The target was an immunity protein 30 domain-containing protein from Clostridium, possibly a single domain of it: MSFVEQIEVNRLAVLCGIFSKEELIKFLDKIIANLDEPPYEIIEASLVFNSNMQDALHILRDYFYRRNGDDLNIHKELLHIISDKYQANEININDSIYYLDNLMKEANLDNEITSIINYLSDGLYLAEQKIYGDLETIEDEFIKFILKY

The starting binder was a 124-residue nanobody: QVQLVESGGGLVQPGGSLRLSCAASGFKYVPLRMAWFRQAPGKEREGVSWLRVNSGSTTYVDSVKDRFTISRHNANNTVYLQMNMLKPEDTAIYYCAAATEYSKDKGAGGFDYWGQGTQVTVSS

Predicted starting complex, target first:
Amino acid sequence: MSFVEQIEVNRLAVLCGIFSKEELIKFLDKIIANLDEPPYEIIEASLVFNSNMQDALHILRDYFYRRNGDDLNIHKELLHIISDKYQANEININDSIYYLDNLMKEANLDNEITSIINYLSDGLYLAEQKIYGDLETIEDEFIKFILKY
Amino acid sequence: QVQLVESGGGLVQPGGSLRLSCAASGFKYVPLRMAWFRQAPGKEREGVSWLRVNSGSTTYVDSVKDRFTISRHNANNTVYLQMNMLKPEDTAIYYCAAATEYSKDKGAGGFDYWGQGTQVTVSS
């Protein structure tokens, strides 16, 4: 995964709630410390991060668009991060679907992926409220989806 | 390397209790499901209790409902089987099993890792 793509993965991960603000700061600091000539956008984002996180995130987004990074690799990586955390039992199905819903709002995911996320999100809500379906069925469908990643 | 190690078996009088432990180690990820199976002499291995690790959902074969409880300790990947009101027909070798891949098969074929077994004998 390219350096530009890694920046976009971390930006979206924070926006989705998968990563903390502190994790993104550490990532930016690592870039600055490890490159001979860090991109000025990364330095600027790091400098303003604590006073205005929204401005920092916009700088990183603009940096990504100017470099024409590959969205497909980014979306797959974010799905993999969620899958890895679920399989490690760090997050449950509710957390996972919450992050998937946020990712769908923050990124232009493939229509098939968006359709599956909406199905799982609606299905989980209906089963939890005892309106329709059951939790075991939705858990099975979620597992079949997330293990692809 | 992946290991499942059962302990806690033994000889107990009818009506007594035992607690089996299954220590799991070496997994890259926490298994999706864990289960207890048992095999009585001359019989096929049968499922006793199943646990979905992430959700905590549990199921039991009818013959042990309200007597056996499967549970998992959060920090150490240890699964327990609390066996109360034991009967002579509960006499068997008890096996811990884990599934790391998705399967709807609740039988032995749905589980890819197995312990060595621990003997439970219910006798006067």
């Amino acid at each position: 995964m390219s350096f530009v793509e890694q920046i976009e993965v971390n930006r979206l991960a924070v926006l989705c709630g998968i990563f903390s603000k502190e994790e993104l700061i550490k990532f930016l600091d690592k870039i600055i410390a490890n490159l001979d000539e860090p991109p000025y956008e990364i330095i600027e984002a790091s400098l303003v991060f604590n006073s205005n996180m929204q401005d920092a995130l916009h700088i990183l987004r603009d940096y990504f668009y100017r470099r024409n990074g590959d969205d497909l690799n980014i979306h797959k990586e974010l799905l993999h991060i969620i899958s890895d955390k679920y399989q490690a039992n760090e997050i449950n199905i509710n957390d996972s679907i919450y992050y998937l819903d946020n990712l769908m709002k923050e990124a232009n995911l493939d229509n098939e992926i968006t359709s599956i996320i909406n199905y799982l999100s609606d299905g989980l809500y209906l089963a939890e409220q005892k309106i329709y379906g059951d939790l075991e069925t939705i858990e099975d469908e979620f597992i079949k989806f997330i293990l692809k990643y | 390397q992946v290991q499942l190690v059962e302990s806690g078996g033994g000889l107990v009088q009818p009506g007594g209790s035992l607690r089996l432990s299954c220590a799991a180690s070496g997994f890259k990820y926490v298994p999706l499901r864990m289960a207890w199976f048992r095999q009585a002499p001359g019989k096929e291995r049968e499922g006793v209790s199943w646990l979905r690790v992430n959700s905590g959902s549990t199921t039991y074969v009818d013959s042990v409902k309200d007597r056996f409880t499967i549970s998992r300790h959060n920090a150490n990947n240890t699964v327990y089987l609390q066996m109360n009101m034991l009967k002579p027909e509960d006499t068997a070798i008890y096996y811990c099993a884990a599934a790391t891949e998705y399967s709807k098969d609740k039988g032995a074929g749905g589980f890819d890792y197995w312990g060595q077994g621990t003997q439970v004998t219910v006798s006067s």

Residues are numbered sequentially along each chain, without an antibody numbering scheme. Every structure and outcome described here was computed, and none was measured.

The site was mostly helical, with target D84, Y86, Q87, A88 and the loop residue N89 on one side, and E136, E139, D140, I143, K144 and L147 on the other. The nanobody met it through Y29 and V30 in CDR1, R52, N54 and S55 in CDR2, and Y102 in CDR3.

The first trial combined R52A and N54G in CDR2, and ranked far worse than the starting design. R52 had formed salt bridges with target E136, E139 and D140. N54 had rested against target Y86 and N92 while hydrogen bonding to N89 and the backbone of I91. Alanine and glycine offer neither charge nor side-chain hydrogen bonds, and no reliable pose emerged. The trial could not divide the blame between them.

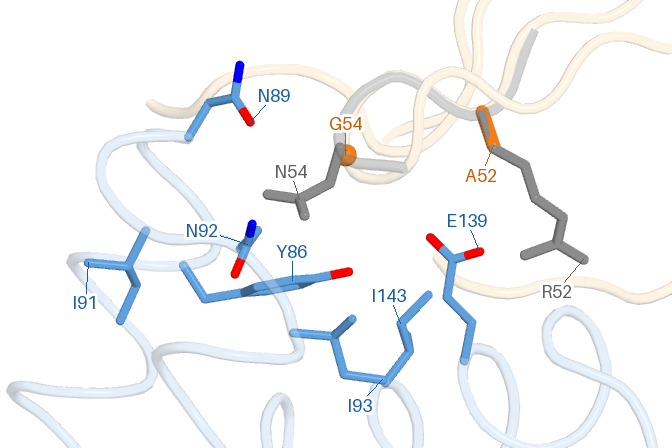
R52A and N54G laid onto the earlier pose near target Y86, N89, I91 and E139, with old side chains gray, new ones orange and target residues blue. Dashes in these pictures mark polar contacts in a single prediction; the text counts only contacts that most of the models share.

With N54S alone, predicted affinity fell sharply, and the binder's placement was again uncertain. Serine is polar but shorter than asparagine, so it probably could not reach target N89 and the I91 backbone.

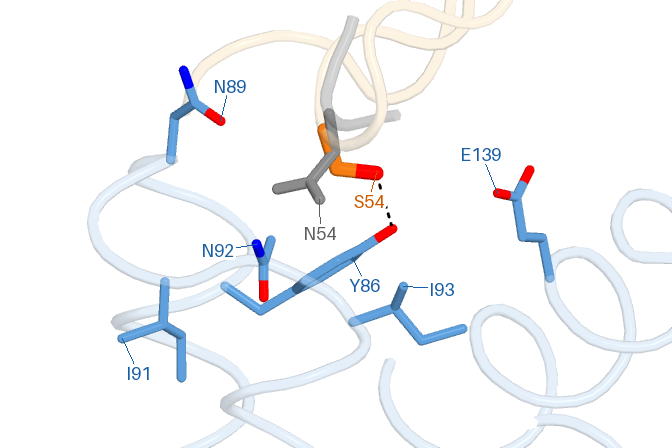
N54S near target Y86, N89, I91 and N92.

In CDR1, Y29F together with V30I was predicted to be very harmful. Y29 had lain against target D84, Q87 and A88 and hydrogen bonded to D84, while V30 touched N89 and made a backbone-to-backbone hydrogen bond with Q87. Phenylalanine lacks tyrosine's hydroxyl, and isoleucine adds bulk beside that backbone pairing. Either could explain why the variant found no convincing pose.

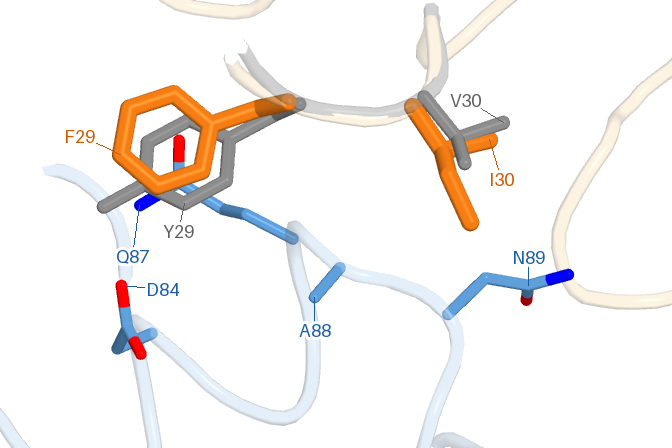
Y29F and V30I laid onto the earlier pose, with target D84, Q87, A88 and N89.

Pairing Y29L with Y102E in CDR3 ranked far worse and left the complex poorly defined. Leucine could not hydrogen bond to target D84. Y102 had leaned on target D140, I143 and K144, and glutamate replaced its ring with a negative charge near D140. Both substitutions were plausible liabilities.

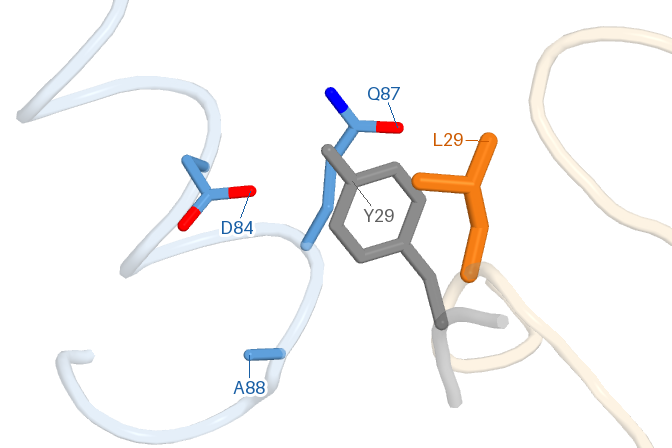
Y29L laid onto the earlier pose, with target D84, Q87 and A88.

Y29A with L32M, both in CDR1, was expected to reduce affinity greatly. Alanine removed the ring that had covered target Q87 and A88, whereas L32 had only grazed target I143 and L147. The tyrosine seemed the likelier loss, but with no dependable pose and no separate test, methionine could not be cleared.

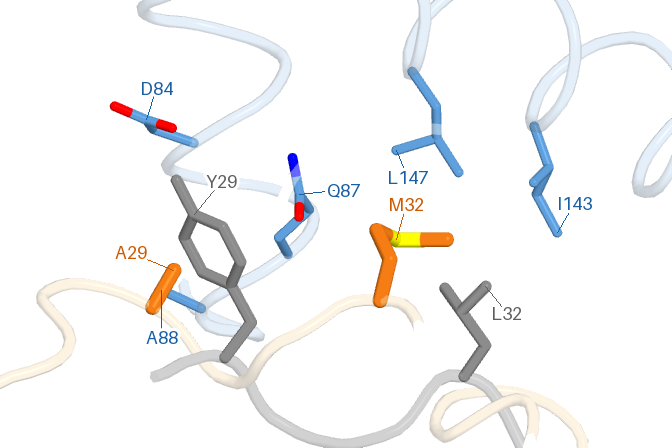
Y29A and L32M with target D84, Q87, A88, I143 and L147.

The CDR3 pair Y102W and G109S ranked better, and this variant became the working design. W102 kept the tyrosine's contacts with target I143 and K144, though not with D140 in this model. Its broader ring may have suited the isoleucine and the hydrocarbon part of the lysine. Position 109 had no consistent target contact before or after, but replacing glycine can stiffen a loop, so neither substitution could be given sole credit.

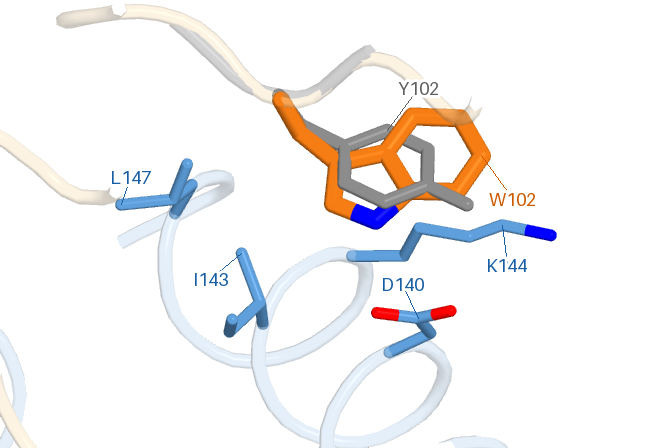
Y102W with target D140, I143, K144 and L147.

Predicted affinity rose with T59D in CDR2, which was carried forward. Threonine had only brushed target E136, and aspartate made no lasting contact with the target. The contacts did not explain the gain.

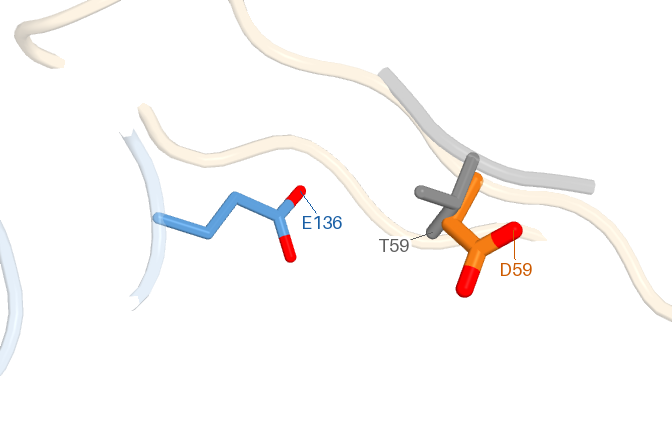
T59D near target E136.

Y29D ranked far worse than the working design and yielded no trustworthy pose. It removed the ring and put a carboxylate where tyrosine had hydrogen bonded to target D84. Lost packing and repulsion between like charges could both have contributed.

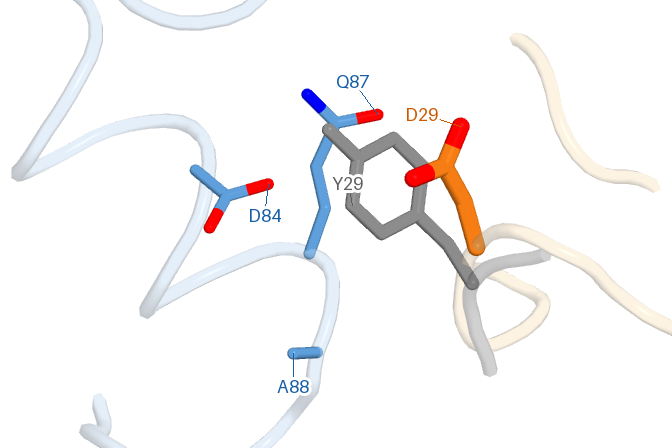
Y29D laid onto the earlier pose, with target D84, Q87 and A88.

V53Q, in CDR2, was predicted to be strongly harmful. Both valine and glutamine made only glancing contact with target N89, but a hydrogen bond from binder S57 to target E136, present in the working design, disappeared. This suggested that valine helped hold CDR2 in shape, so that replacing it disturbed contacts farther along the loop.

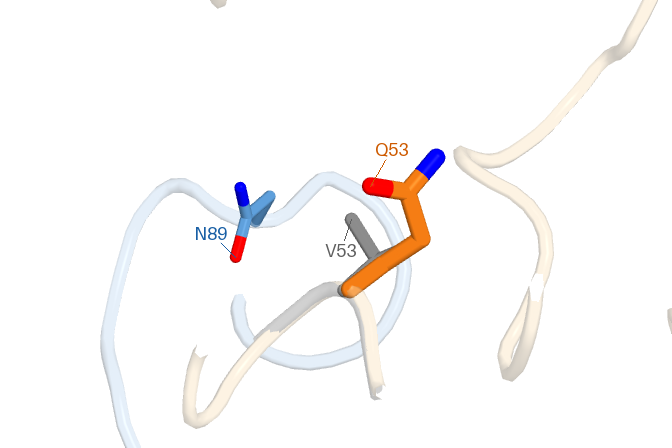
V53Q beside target N89.

N54G, now tried without R52A, caused a steep fall in predicted affinity and left the pose unresolved. Glycine had no side chain to offer target Y86, N89, I91 or N92, and probably loosened the loop as well. Since it was so damaging alone, the first trial could not show how much R52 itself mattered.

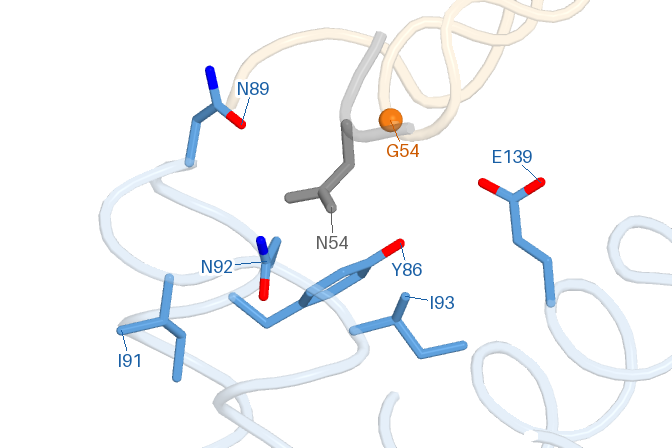
N54G near target Y86, N89, I91 and N92.

N54L also ranked far worse, with no credible binding arrangement. Leucine is close to asparagine in size and shape, but its side chain cannot hydrogen bond. Filling the space beside target N89 and the I91 backbone was apparently not enough without a polar group.

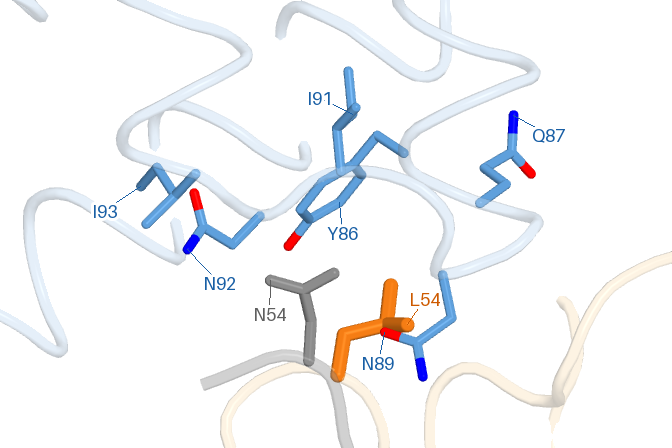
N54L near target Y86, N89, I91 and N92.

Y29S was expected to reduce affinity substantially, and the binder could not be placed with confidence. Serine kept a hydroxyl, but much closer to the backbone. It probably could neither reach target D84 nor cover Q87 and A88.

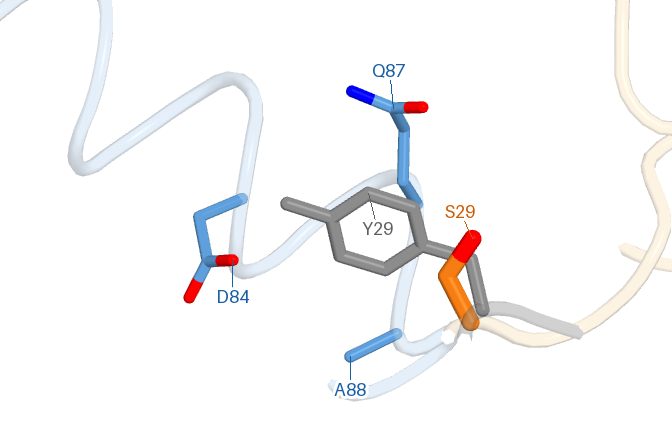
Y29S laid onto the earlier pose, with target D84, Q87 and A88.

Combining Y29S with S57Y in CDR2 ranked far worse than the working design too. The binder adopted a different pose, in which S29 had no stable target contact and Y57 lay against target N118, giving up serine's hydrogen bond to E136. The new contact did not rescue the variant, and because Y29S was already harmful, the effect of S57Y remained unclear.

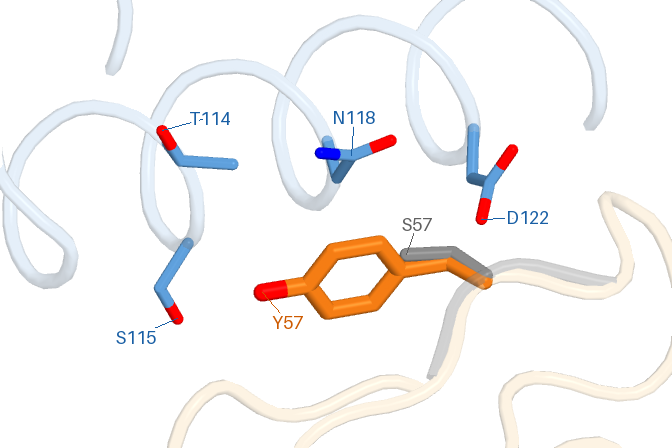
S57Y with the old binder laid onto the new pose, near target T114, S115, N118 and D122.

With Y29K, predicted affinity dropped a long way and no firm pose was found. Lysine could in principle have formed a salt bridge with target D84. Its flexible chain, however, was presumably a poor replacement for a flat ring lying across Q87 and A88.

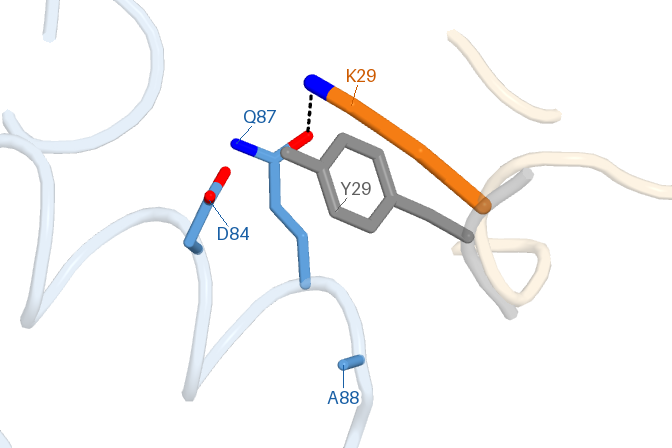
Y29K with target D84, Q87 and A88.

N54H was predicted to be helpful and joined the working design. Asparagine's hydrogen bonds to target N89 and the I91 backbone, and its contact with N92, gave way to a hydrogen bond with the Y86 backbone and packing against Y86 and N89. Histidine offers both a flat surface and polar nitrogens. Set beside glycine, serine and leucine, it suggested that this position needed sufficient reach and hydrogen bonding together, although the partners could change.

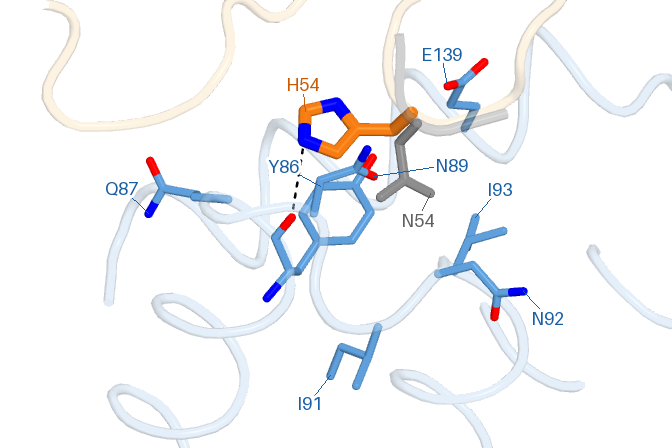
N54H with target Y86, Q87, N89, I91 and N92.

The CDR2 pair S55V and S57T ranked far worse. V55 traded serine's hydrogen bond to target E139 for packing against L135 and E139. T57 kept the hydrogen bond to E136 and also pressed against that residue, while binder H54 gained contact with Q87 and a hydrogen bond to N89. The added contacts did not translate into a better design. Putting a nonpolar group against the E139 carboxylate was a plausible cost, though neither substitution was tested alone.

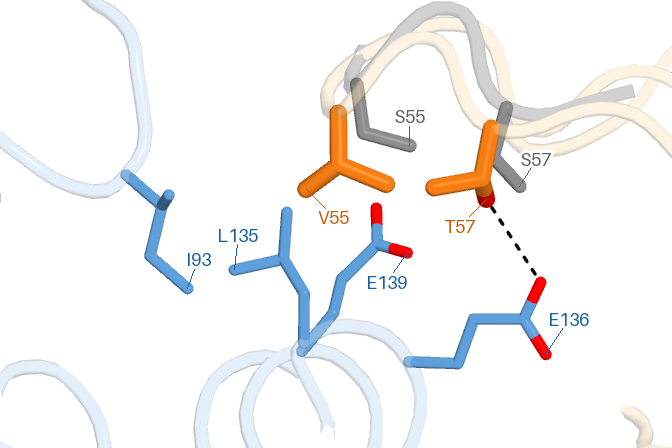
S55V and S57T with target I93, L135, E136 and E139.

V30L was expected to reduce affinity, though less drastically. Leucine still touched target N89, but the backbone hydrogen bond to Q87 was lost, and binder Y29 no longer packed against D84. The larger side chain may have nudged CDR1 away from the target.

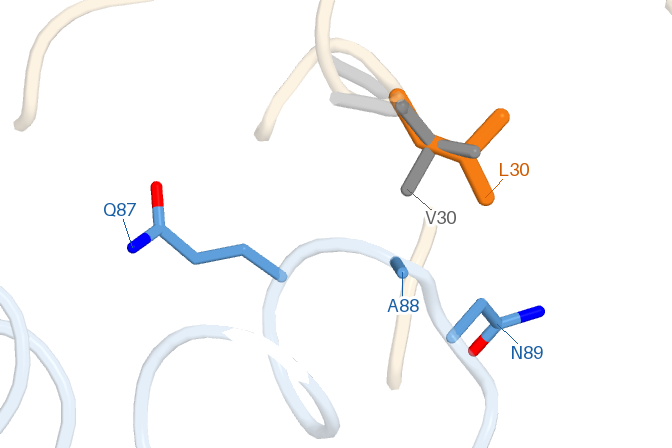
V30L with target Q87, A88 and N89.

The best design overall carried N54H, T59D, Y102W and G109S, ranked far better than the start, and had a confidently predicted interface. Its sequence was: QVQLVESGGGLVQPGGSLRLSCAASGFKYVPLRMAWFRQAPGKEREGVSWLRVHSGSTDYVDSVKDRFTISRHNANNTVYLQMNMLKPEDTAIYYCAAATEWSKDKGASGFDYWGQGTQVTVSS

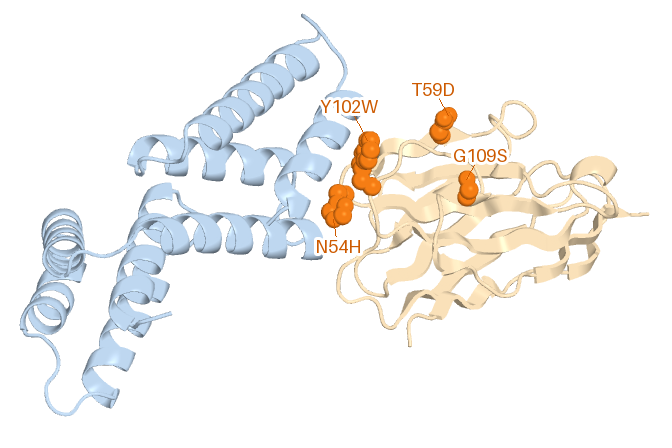
The final complex, with the target pale blue, the binder pale orange and side chains that differ from the start as orange spheres.

The predictions favored a binder that held both sides of the site. In CDR1, that meant tyrosine at 29, with its ring across target Q87 and A88 and its hydroxyl at D84, and a compact valine at 30 that allowed backbone pairing with Q87. At 54, they favored a polar side chain with enough reach, preferably histidine against target Y86 and N89, with valine kept at 53.

On the other side, the best model met acidic target E136, E139 and D140 with binder R52 and the small hydroxyl side chains of S55 and S57, although none of these was varied alone. Binder L32 rested against target I143, and a large aromatic, W102, covered D140, I143 and K144. W102 was favored only as a pair with S109, and D59 helped for no evident reason. The predictions argued against replacing Y29, putting a tiny or purely nonpolar side chain at 54, lengthening the side chains at 30 or 53, and probably against trading hydrogen bonds to the acidic patch for extra packing.